Side-chain changes in a minibinder against a VOC domain-containing protein

The binder covers a patch of β-strands on its target, a VOC domain-containing protein, together with neighbouring loops and helical turns. The patch mixes nonpolar side chains with acidic ones, and the 94-residue minibinder meets it mainly through its third and fourth helices. All structures and binding effects here are computed from modelled interfaces, not measured.

Target sequence: MKISILSIPVRDQEKAFRFYTEKLGFVKKIDMPLEDGNRWLTLVAEEDQMGPELLLEPSAKDFEPTKVYQKALYEAGIPVTQFNVKSVRDEYERLLPLGVKFSVEPTEMGTAVIAVFDDTCGNYIQIVEVI

Starting binder sequence: SMAAGLREYRRQLGRTRNKDQLVALARERLAYLQRALAEATDPEDRDEYERAIRSVRTLLRYADQGGPFELLLRIAMFFVKMQFQRLLSRAQRQ

Predicted starting complex, target first:
């Protein structure tokens, strides 16, 4: 068994697409128009295009249980998920001038370095570098 | 009920092994939905049947355009998830 697709709830798929591709550096894998303005929209890491897909799921737009859960995590400062990076410091320095807002600046935690930023889509995201 | 029919359809999707089986199942689903719409009188039921019909037609269109089985099955399951979400939201208003 291996991970193939994971989803992140977003309120606006186009806004999320621009943030995750233009600022975070993910690349589009699939973008298929569905009914009612929804999209089957998946991203991959540029350096791992055969790897797991990130589905930008529109459930935070109109599904109340998702909206409630997303808001609860966000207000508590709890990241919805985490991504592995080669260097948290380098990503922080790259992302900061792009206007990405960090709630946790690069911080050593045991054998890892972490940071947390606002994806502007209703979520906090943790990035991690394991030493 | 609409939810029960949707659970059965989801189960049948999970048993498909190839594109021909998926397309055949989707065509059966479409025919069922069209009959159900023709008999439905509740406006919310009619709206949901119409949305479900559009979803199945979208799936069949992508199949006709050469979409691979694995992708079509994922999209079909995603349509089912969205329909469940709409039915749950509707039930919570009652």
């Amino acid at each position: 068994m291996k991970i193939s697709i994971l989803s992140i709830p977003v309120r606006d798929q186009e806004k999320a697409f621009r943030f995750y591709t233009e600022k975070l550096g993910f690349v589009k894998k699939i973008d298929m128009p569905l009914e009612d303005g929804n999209r089957w929209l998946t991203l991959v890491a540029e350096e791992d295009q055969m790897g797991p897909e990130l589905l930008l799921e529109p459930s935070a737009k109109d599904f109340e249980p998702t909206k409630v859960y997303q808001k609860a995590l966000y207000e508590a400062g709890i990241p919805v998920t985490q991504f592995n990076v080669k260097s948290v410091r380098d990503e922080y320095e790259r992302l900061l001038p792009l206007g990405v807002k960090f709630s946790v600046e690069p911080t050593e935690m045991g054998t890892a370095v972490i940071a947390v930023f606002d994806d502007t889509c209703g979520n906090y995201i943790q990035i991690v570098e394991v030493i | 009920s609409m939810a029960a029919g949707l659970r059965e359809y989801r189960r049948q999707l999970g048993r498909t092994r190839n594109k021909d089986q998926l397309v055949a199942l989707a065509r059966e689903r479409l025919a069922y939905l069209q009959r159900a719409l023709a008999e439905a009188t509740d406006p919310e039921d009619r709206d949901e049947y119409e949305r479900a019909i559009r979803s199945v037609r979208t799936l069949l269109r992508y199949a006709d355009q050469g979409g691979p089985f694995e992708l079509l099955l994922r999209i079909a399951m995603f349509f089912v998830k969205m329909q469940f979400q709409r039915l749950l939201s509707r039930a919570q208003r009652q």

Target residues are always marked as such, and all others belong to the binder. Each variant is compared with the parent sequence, meaning the best design up to that point.

Y62, on helix 3, rests against target M32 and hydrogen-bonds to the backbone of target P33. Is the binder predicted to be improved by Y62Q? It appears not; binding worsens greatly, and the change is dropped. The variant cannot be placed reliably on the target, so its contacts are unknown. Glutamine can form hydrogen bonds, but probably lacks the reach and broad packing face of tyrosine.

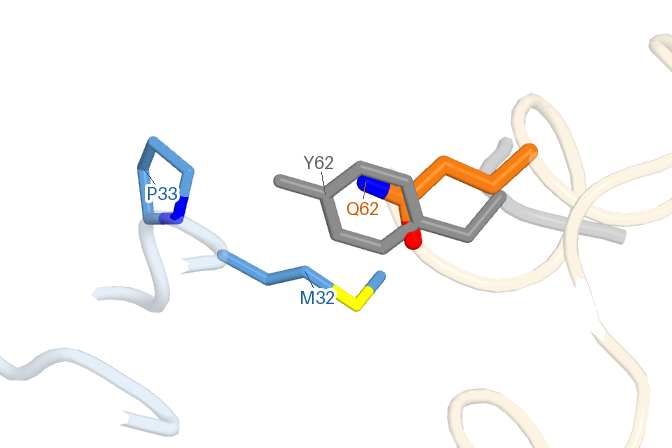
Y62Q is laid onto the parent's pose beside target M32 and P33, with the old side chain gray, the new one orange and target residues blue. In every panel, a dashed line is a polar contact in that particular model; the discussion ignores those that don't recur across predictions.

L88, on helix 4, lies against target F63. Is L88W deleterious to predicted binding? No, it is advantageous, and W88 enters the parent sequence. Tryptophan keeps the contact with target F63 and also reaches target P65. Its larger ring system likely covers more of this nonpolar spot than leucine can.

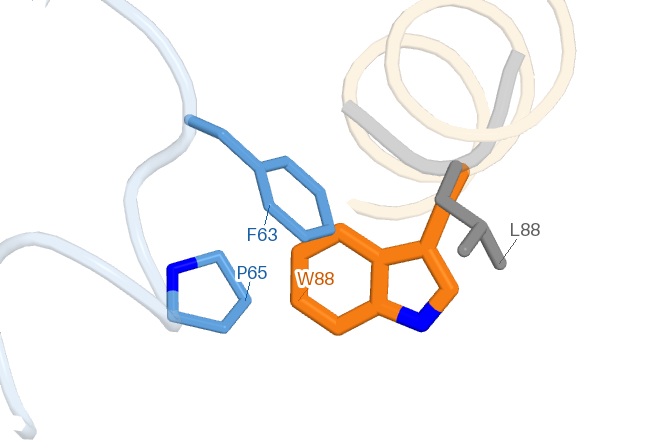
L88W is shown with target F63 and P65.

Along helix 4, F79 touches target L34 and E35, K81 forms a salt bridge with target E57, and Q85 meets target F63. Is a variant with F79S, K81E and Q85Y predicted to bind more strongly? No, it appears to bind far more weakly and is discarded. No dependable arrangement of the complex emerges. Serine may give up useful packing, and glutamate may repel target E57, but the effects of the three changes cannot be separated.

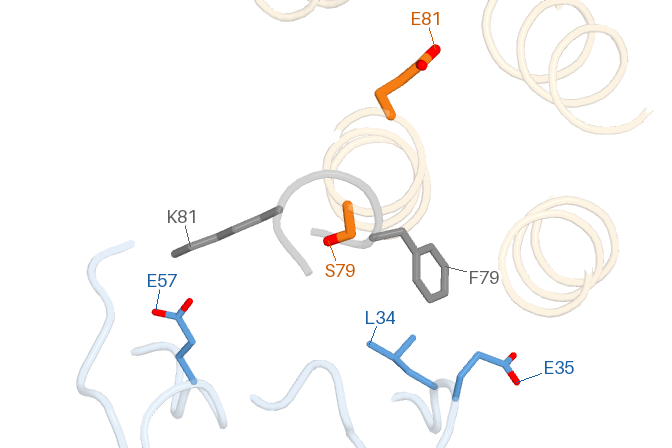
F79S and K81E are laid onto the parent's pose near target L34, E35 and E57.

R54, on helix 3, pairs with target D36 in the starting model, but in the current parent it only grazes target E35 and D36. Is predicted binding better after R54N, or not? Not better; it is about the same, and R54 stays. Asparagine retains a faint contact with target E35. The arginine seems to contribute little in this setting.

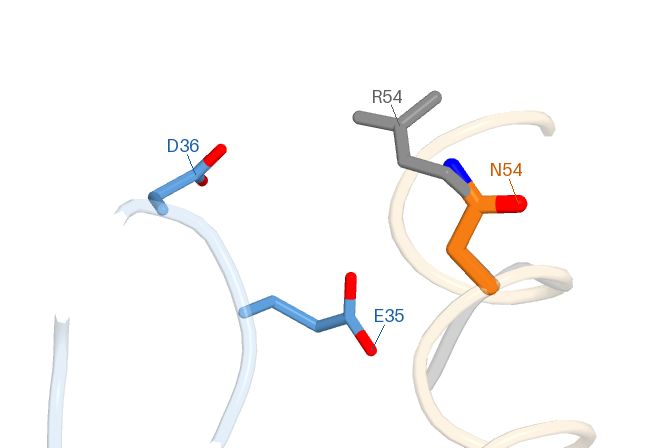
R54N is shown with target E35 and D36.

G67 sits in the loop between helices 3 and 4 and has no consistent contact with the target. Is the G67E variant expected to bind worse than the parent sequence? No, it is better, and E67 is carried forward. The new side chain lies against target M32. Since that partner is uncharged, the benefit plausibly comes from the packing of glutamate's methylene groups.

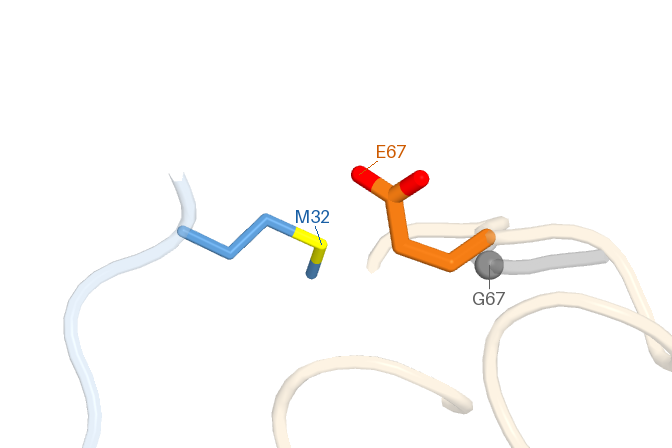
G67E is shown with target M32.

F79, on helix 4, now leans on target L34. Does F79M improve the binder's predicted affinity? It appears so, and M79 joins the parent sequence. Methionine itself only brushes target L34, while nearby M82 gains a contact with target N38. A flexible nonpolar side chain may let the helix settle more comfortably than a rigid ring does, so the benefit could be indirect.

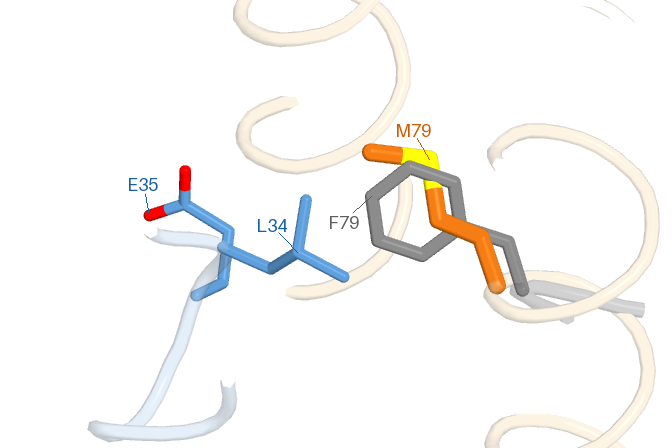
F79M is shown with target L34 and E35.

K81, on helix 4, makes a salt bridge with target E57. Is K81R deleterious to modelled binding? No, it is neutral, and the parent keeps lysine. Arginine preserves the positive charge but makes only marginal contact with target E57. Either general electrostatic attraction is enough here, or this bridge is worth little.

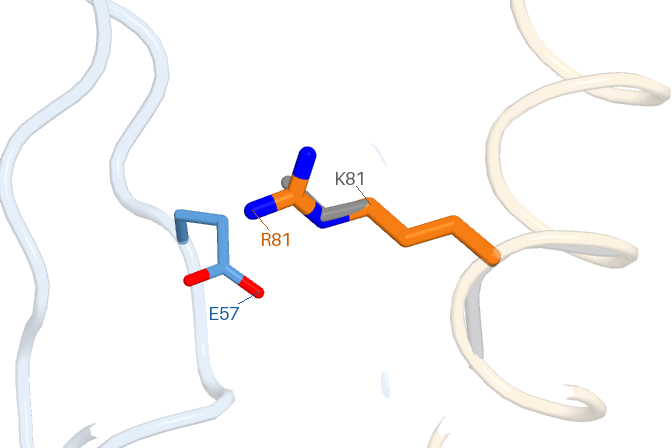
K81R is shown with target E57.

In the present parent, R54 touches target E35 and forms a salt bridge with target D36. Y62 holds target M32 and the backbone of target P33, and Q85 lies on target F63. Is the variant combining R54N, Y62W and Q85L predicted to bind more strongly? No, it appears much weaker, and the parent stands.

N54 still touches target E35, L85 meets target F63, and W62 covers target M32 and P33 without the hydrogen bond. R61 gains a salt bridge with target E35, but target D36 loses its bridges to both R51 and R54, and M82 leaves target N38. Given the earlier single changes at positions 54 and 62, losing the tyrosine is a reasonable suspect, though this variant does not isolate it.

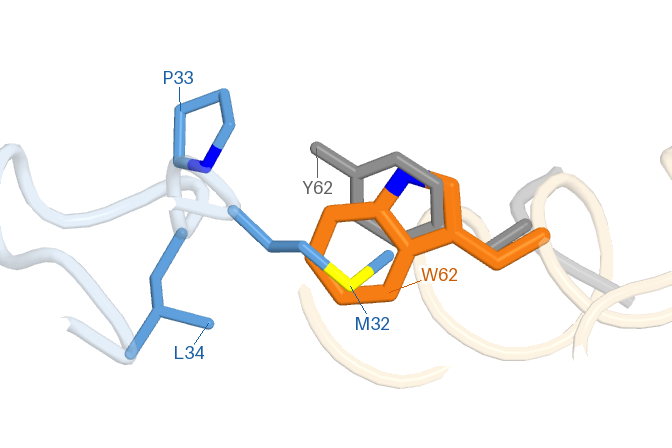
Y62W is shown with target M32, P33 and L34.

F78, on helix 4, nestles among target L34, W40 and P58. Is computed binding better after F78R, or not? It is far worse, so F78 remains. Arginine still touches target W40 and forms a salt bridge with target E57, while S89 gains a hydrogen bond to the backbone of target D62. However, the contacts with target L34 and P58 disappear. New polar interactions apparently cannot repay the cost of replacing a ring with a charge in this nonpolar hollow.

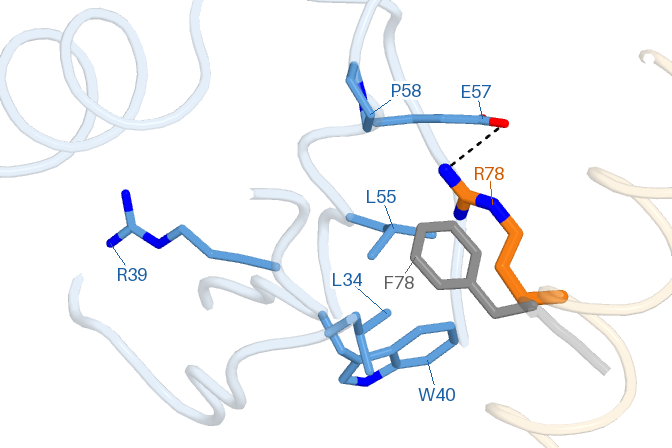
F78R is shown with target L34, R39, W40, L55, E57 and P58.

On helix 3, R54 contacts target E35 and pairs with target D36, and S55 skims target E35. In the loop, E67 rests on target M32. Is a variant with R54Y, S55T and E67D predicted to bind worse than the parent sequence? Yes, worse, and none of these changes is kept.

Y54 and T55 both lie against target E35, and R86 gains a salt bridge to it. Meanwhile, position 54 loses its bridge, T58 loses its hydrogen bond to target E35, and the shorter D67 hardly reaches target M32. Any of these losses could contribute.

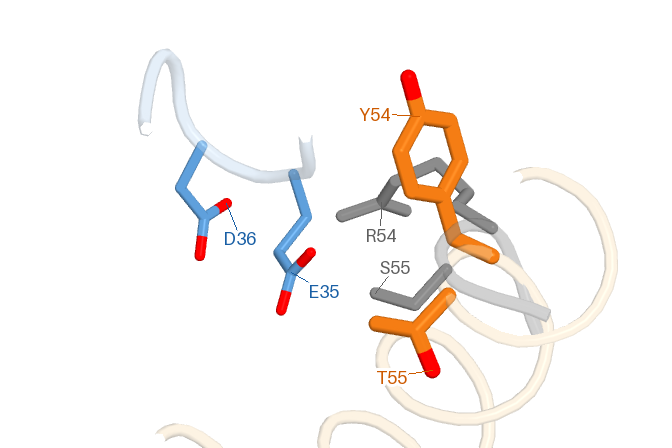
R54Y and S55T are shown with target E35 and D36.

I75, on helix 4, fits against target M32 and W40. Is the binder improved by I75Y? It appears not; predicted binding falls sharply, and isoleucine stays. Tyrosine keeps both contacts, adds target L34 and hydrogen-bonds to the backbone of target P33. Elsewhere, though, R51 loses its salt bridge with target D36, and E67 comes off target M32. The larger side chain probably makes room for itself by shifting the rest of the interface.

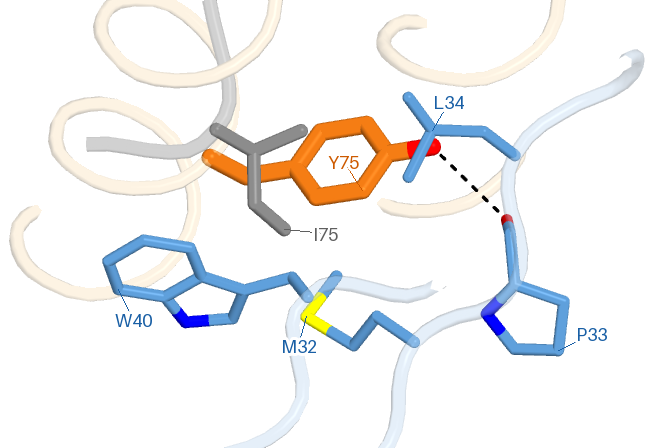
I75Y is shown with target M32, P33, L34 and W40.

S55 lightly touches target E35, and E67 lies on target M32. R74, on helix 4, contacts target I5 and W40 and forms a salt bridge with target E53. Is the combination of S55A, E67Y and R74A deleterious to predicted binding? No, it is advantageous, and all three changes pass into the parent sequence.

A55 still just reaches target E35, and Y67 sits against target M32. A74 retains only target W40, with which L71 also gains contact. An aromatic ring may suit the methionine better, or removing the long arginine may let helix 4 close on the tryptophan. This variant alone cannot assign the credit.

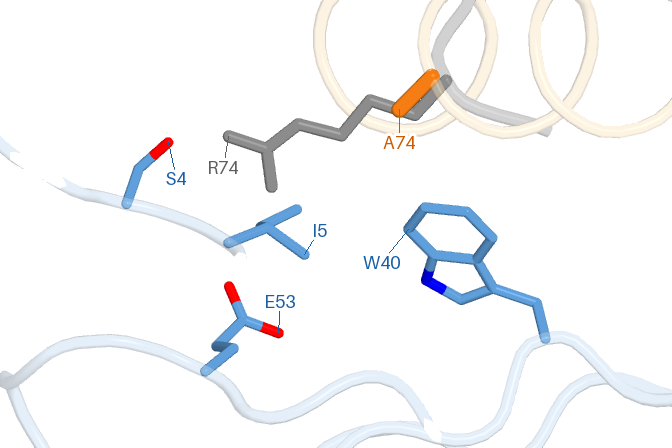
R74A is shown with target S4, I5, W40 and E53.

T58, on helix 3, touches target E35 and hydrogen-bonds to it. Is the T58H variant predicted to bind more strongly? No, it appears to bind more weakly, and T58 is retained. Histidine contacts target L34 and E35, A55 now presses on target E35, and I75 reaches target L34, but the hydrogen bond is gone. A well-placed hydroxyl seems more valuable here than the extra packing.

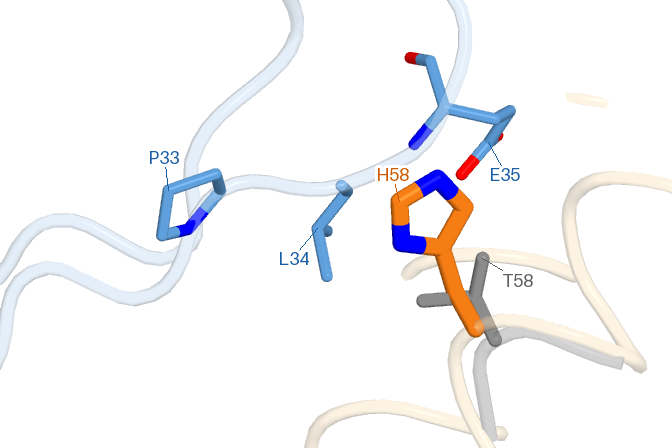
T58H is shown with target P33, L34 and E35.

Y62 engages target M32 and the backbone of target P33. On helix 4, L71 sits among target I30, M32 and W40, and W88 covers target F63 and P65. Is modelled binding better after Y62M, L71W and W88M together, or not? It is much worse, and the parent is unchanged. M62 keeps only target M32, W71 only target I30, and M88 only target F63. Every changed position loses something, so the damage may be shared. The bulky W71 may simply not fit where leucine does.

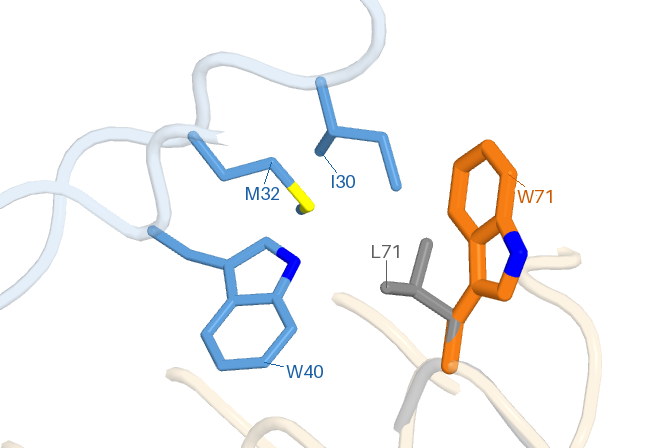
L71W is shown with target I30, M32 and W40.

A55, on helix 3, makes a glancing contact with target E35. Is the A55S variant expected to bind worse than the parent sequence? No, they are comparable, and A55 stays. Serine touches target E35 just as lightly. Because this undoes one part of the earlier S55A, E67Y and R74A combination, that gain probably comes from E67Y, R74A or both.

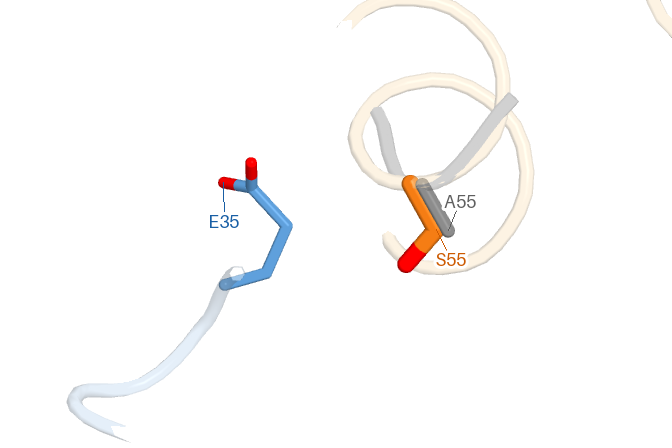
A55S is shown with target E35.

A74, on helix 4, lies against target W40. Is the binder predicted to be improved by A74W? It appears not; binding worsens greatly, and alanine is kept. The new tryptophan also touches target W40, so the contacts alone do not explain the result. Crowding is plausible, since a rigid ring system cannot bend aside as the original arginine might.

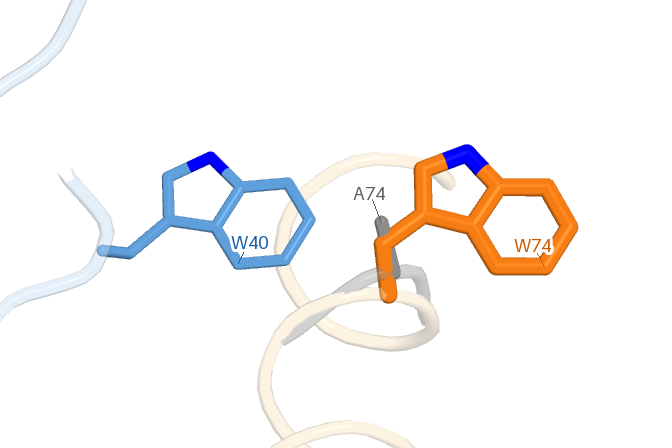
A74W is shown with target W40.

Back on helix 3, A55 is only just within reach of target E35. Is A55T deleterious to computed binding? No, it is neutral, and the parent sequence stands. Threonine makes the same slight contact. With alanine, serine and threonine all comparable, this position seems to lie at a tolerant edge of the interface.

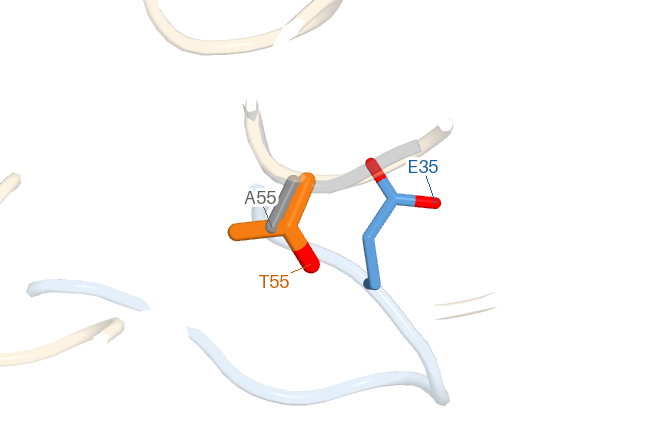
A55T is shown with target E35.

The best design overall differs from the start by S55A, G67Y, R74A, F79M and L88W. It is predicted to bind far better than the starting binder, and its interface is modelled with confidence.

Final binder sequence: SMAAGLREYRRQLGRTRNKDQLVALARERLAYLQRALAEATDPEDRDEYERAIRAVRTLLRYADQGYPFELLLAIAMFMVKMQFQRLWSRAQRQ

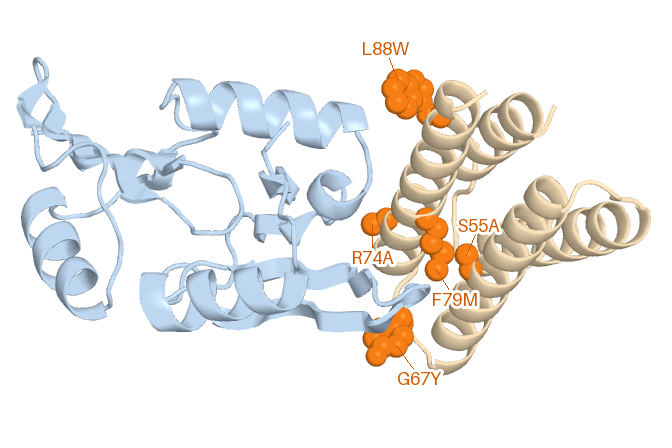
The whole final complex is shown with the target pale blue, the binder pale orange and the side chains that differ from the start as orange spheres.

The predictions favor a binder that fits closely over the nonpolar strand surface around target M32, L34 and W40. Helix 4 supplies medium-sized aliphatic side chains at L71 and I75 and an aromatic ring at F78, with a small A74 and a flexible M79 alongside. Loop position 67 does best with a side chain long enough to lie on target M32, and position 88 with a broad ring spanning target F63 and P65.

On helix 3, the favored residues combine packing with a hydrogen bond: Y62 to the backbone of target P33, and T58 to target E35. Salt bridges from R51 to target D36 and from K81 to target E57 flank this core, although R51 is never varied and arginine serves about as well at 81. Position 55 accepts several small residues, and 54 tolerates asparagine as a single change.

The predictions argue against large rings at 74 and 75, and possibly 71, against arginine in place of F78, and against giving up the hydrogen bonds of T58 and Y62. A new contact is a poor trade when it disturbs the fit around it.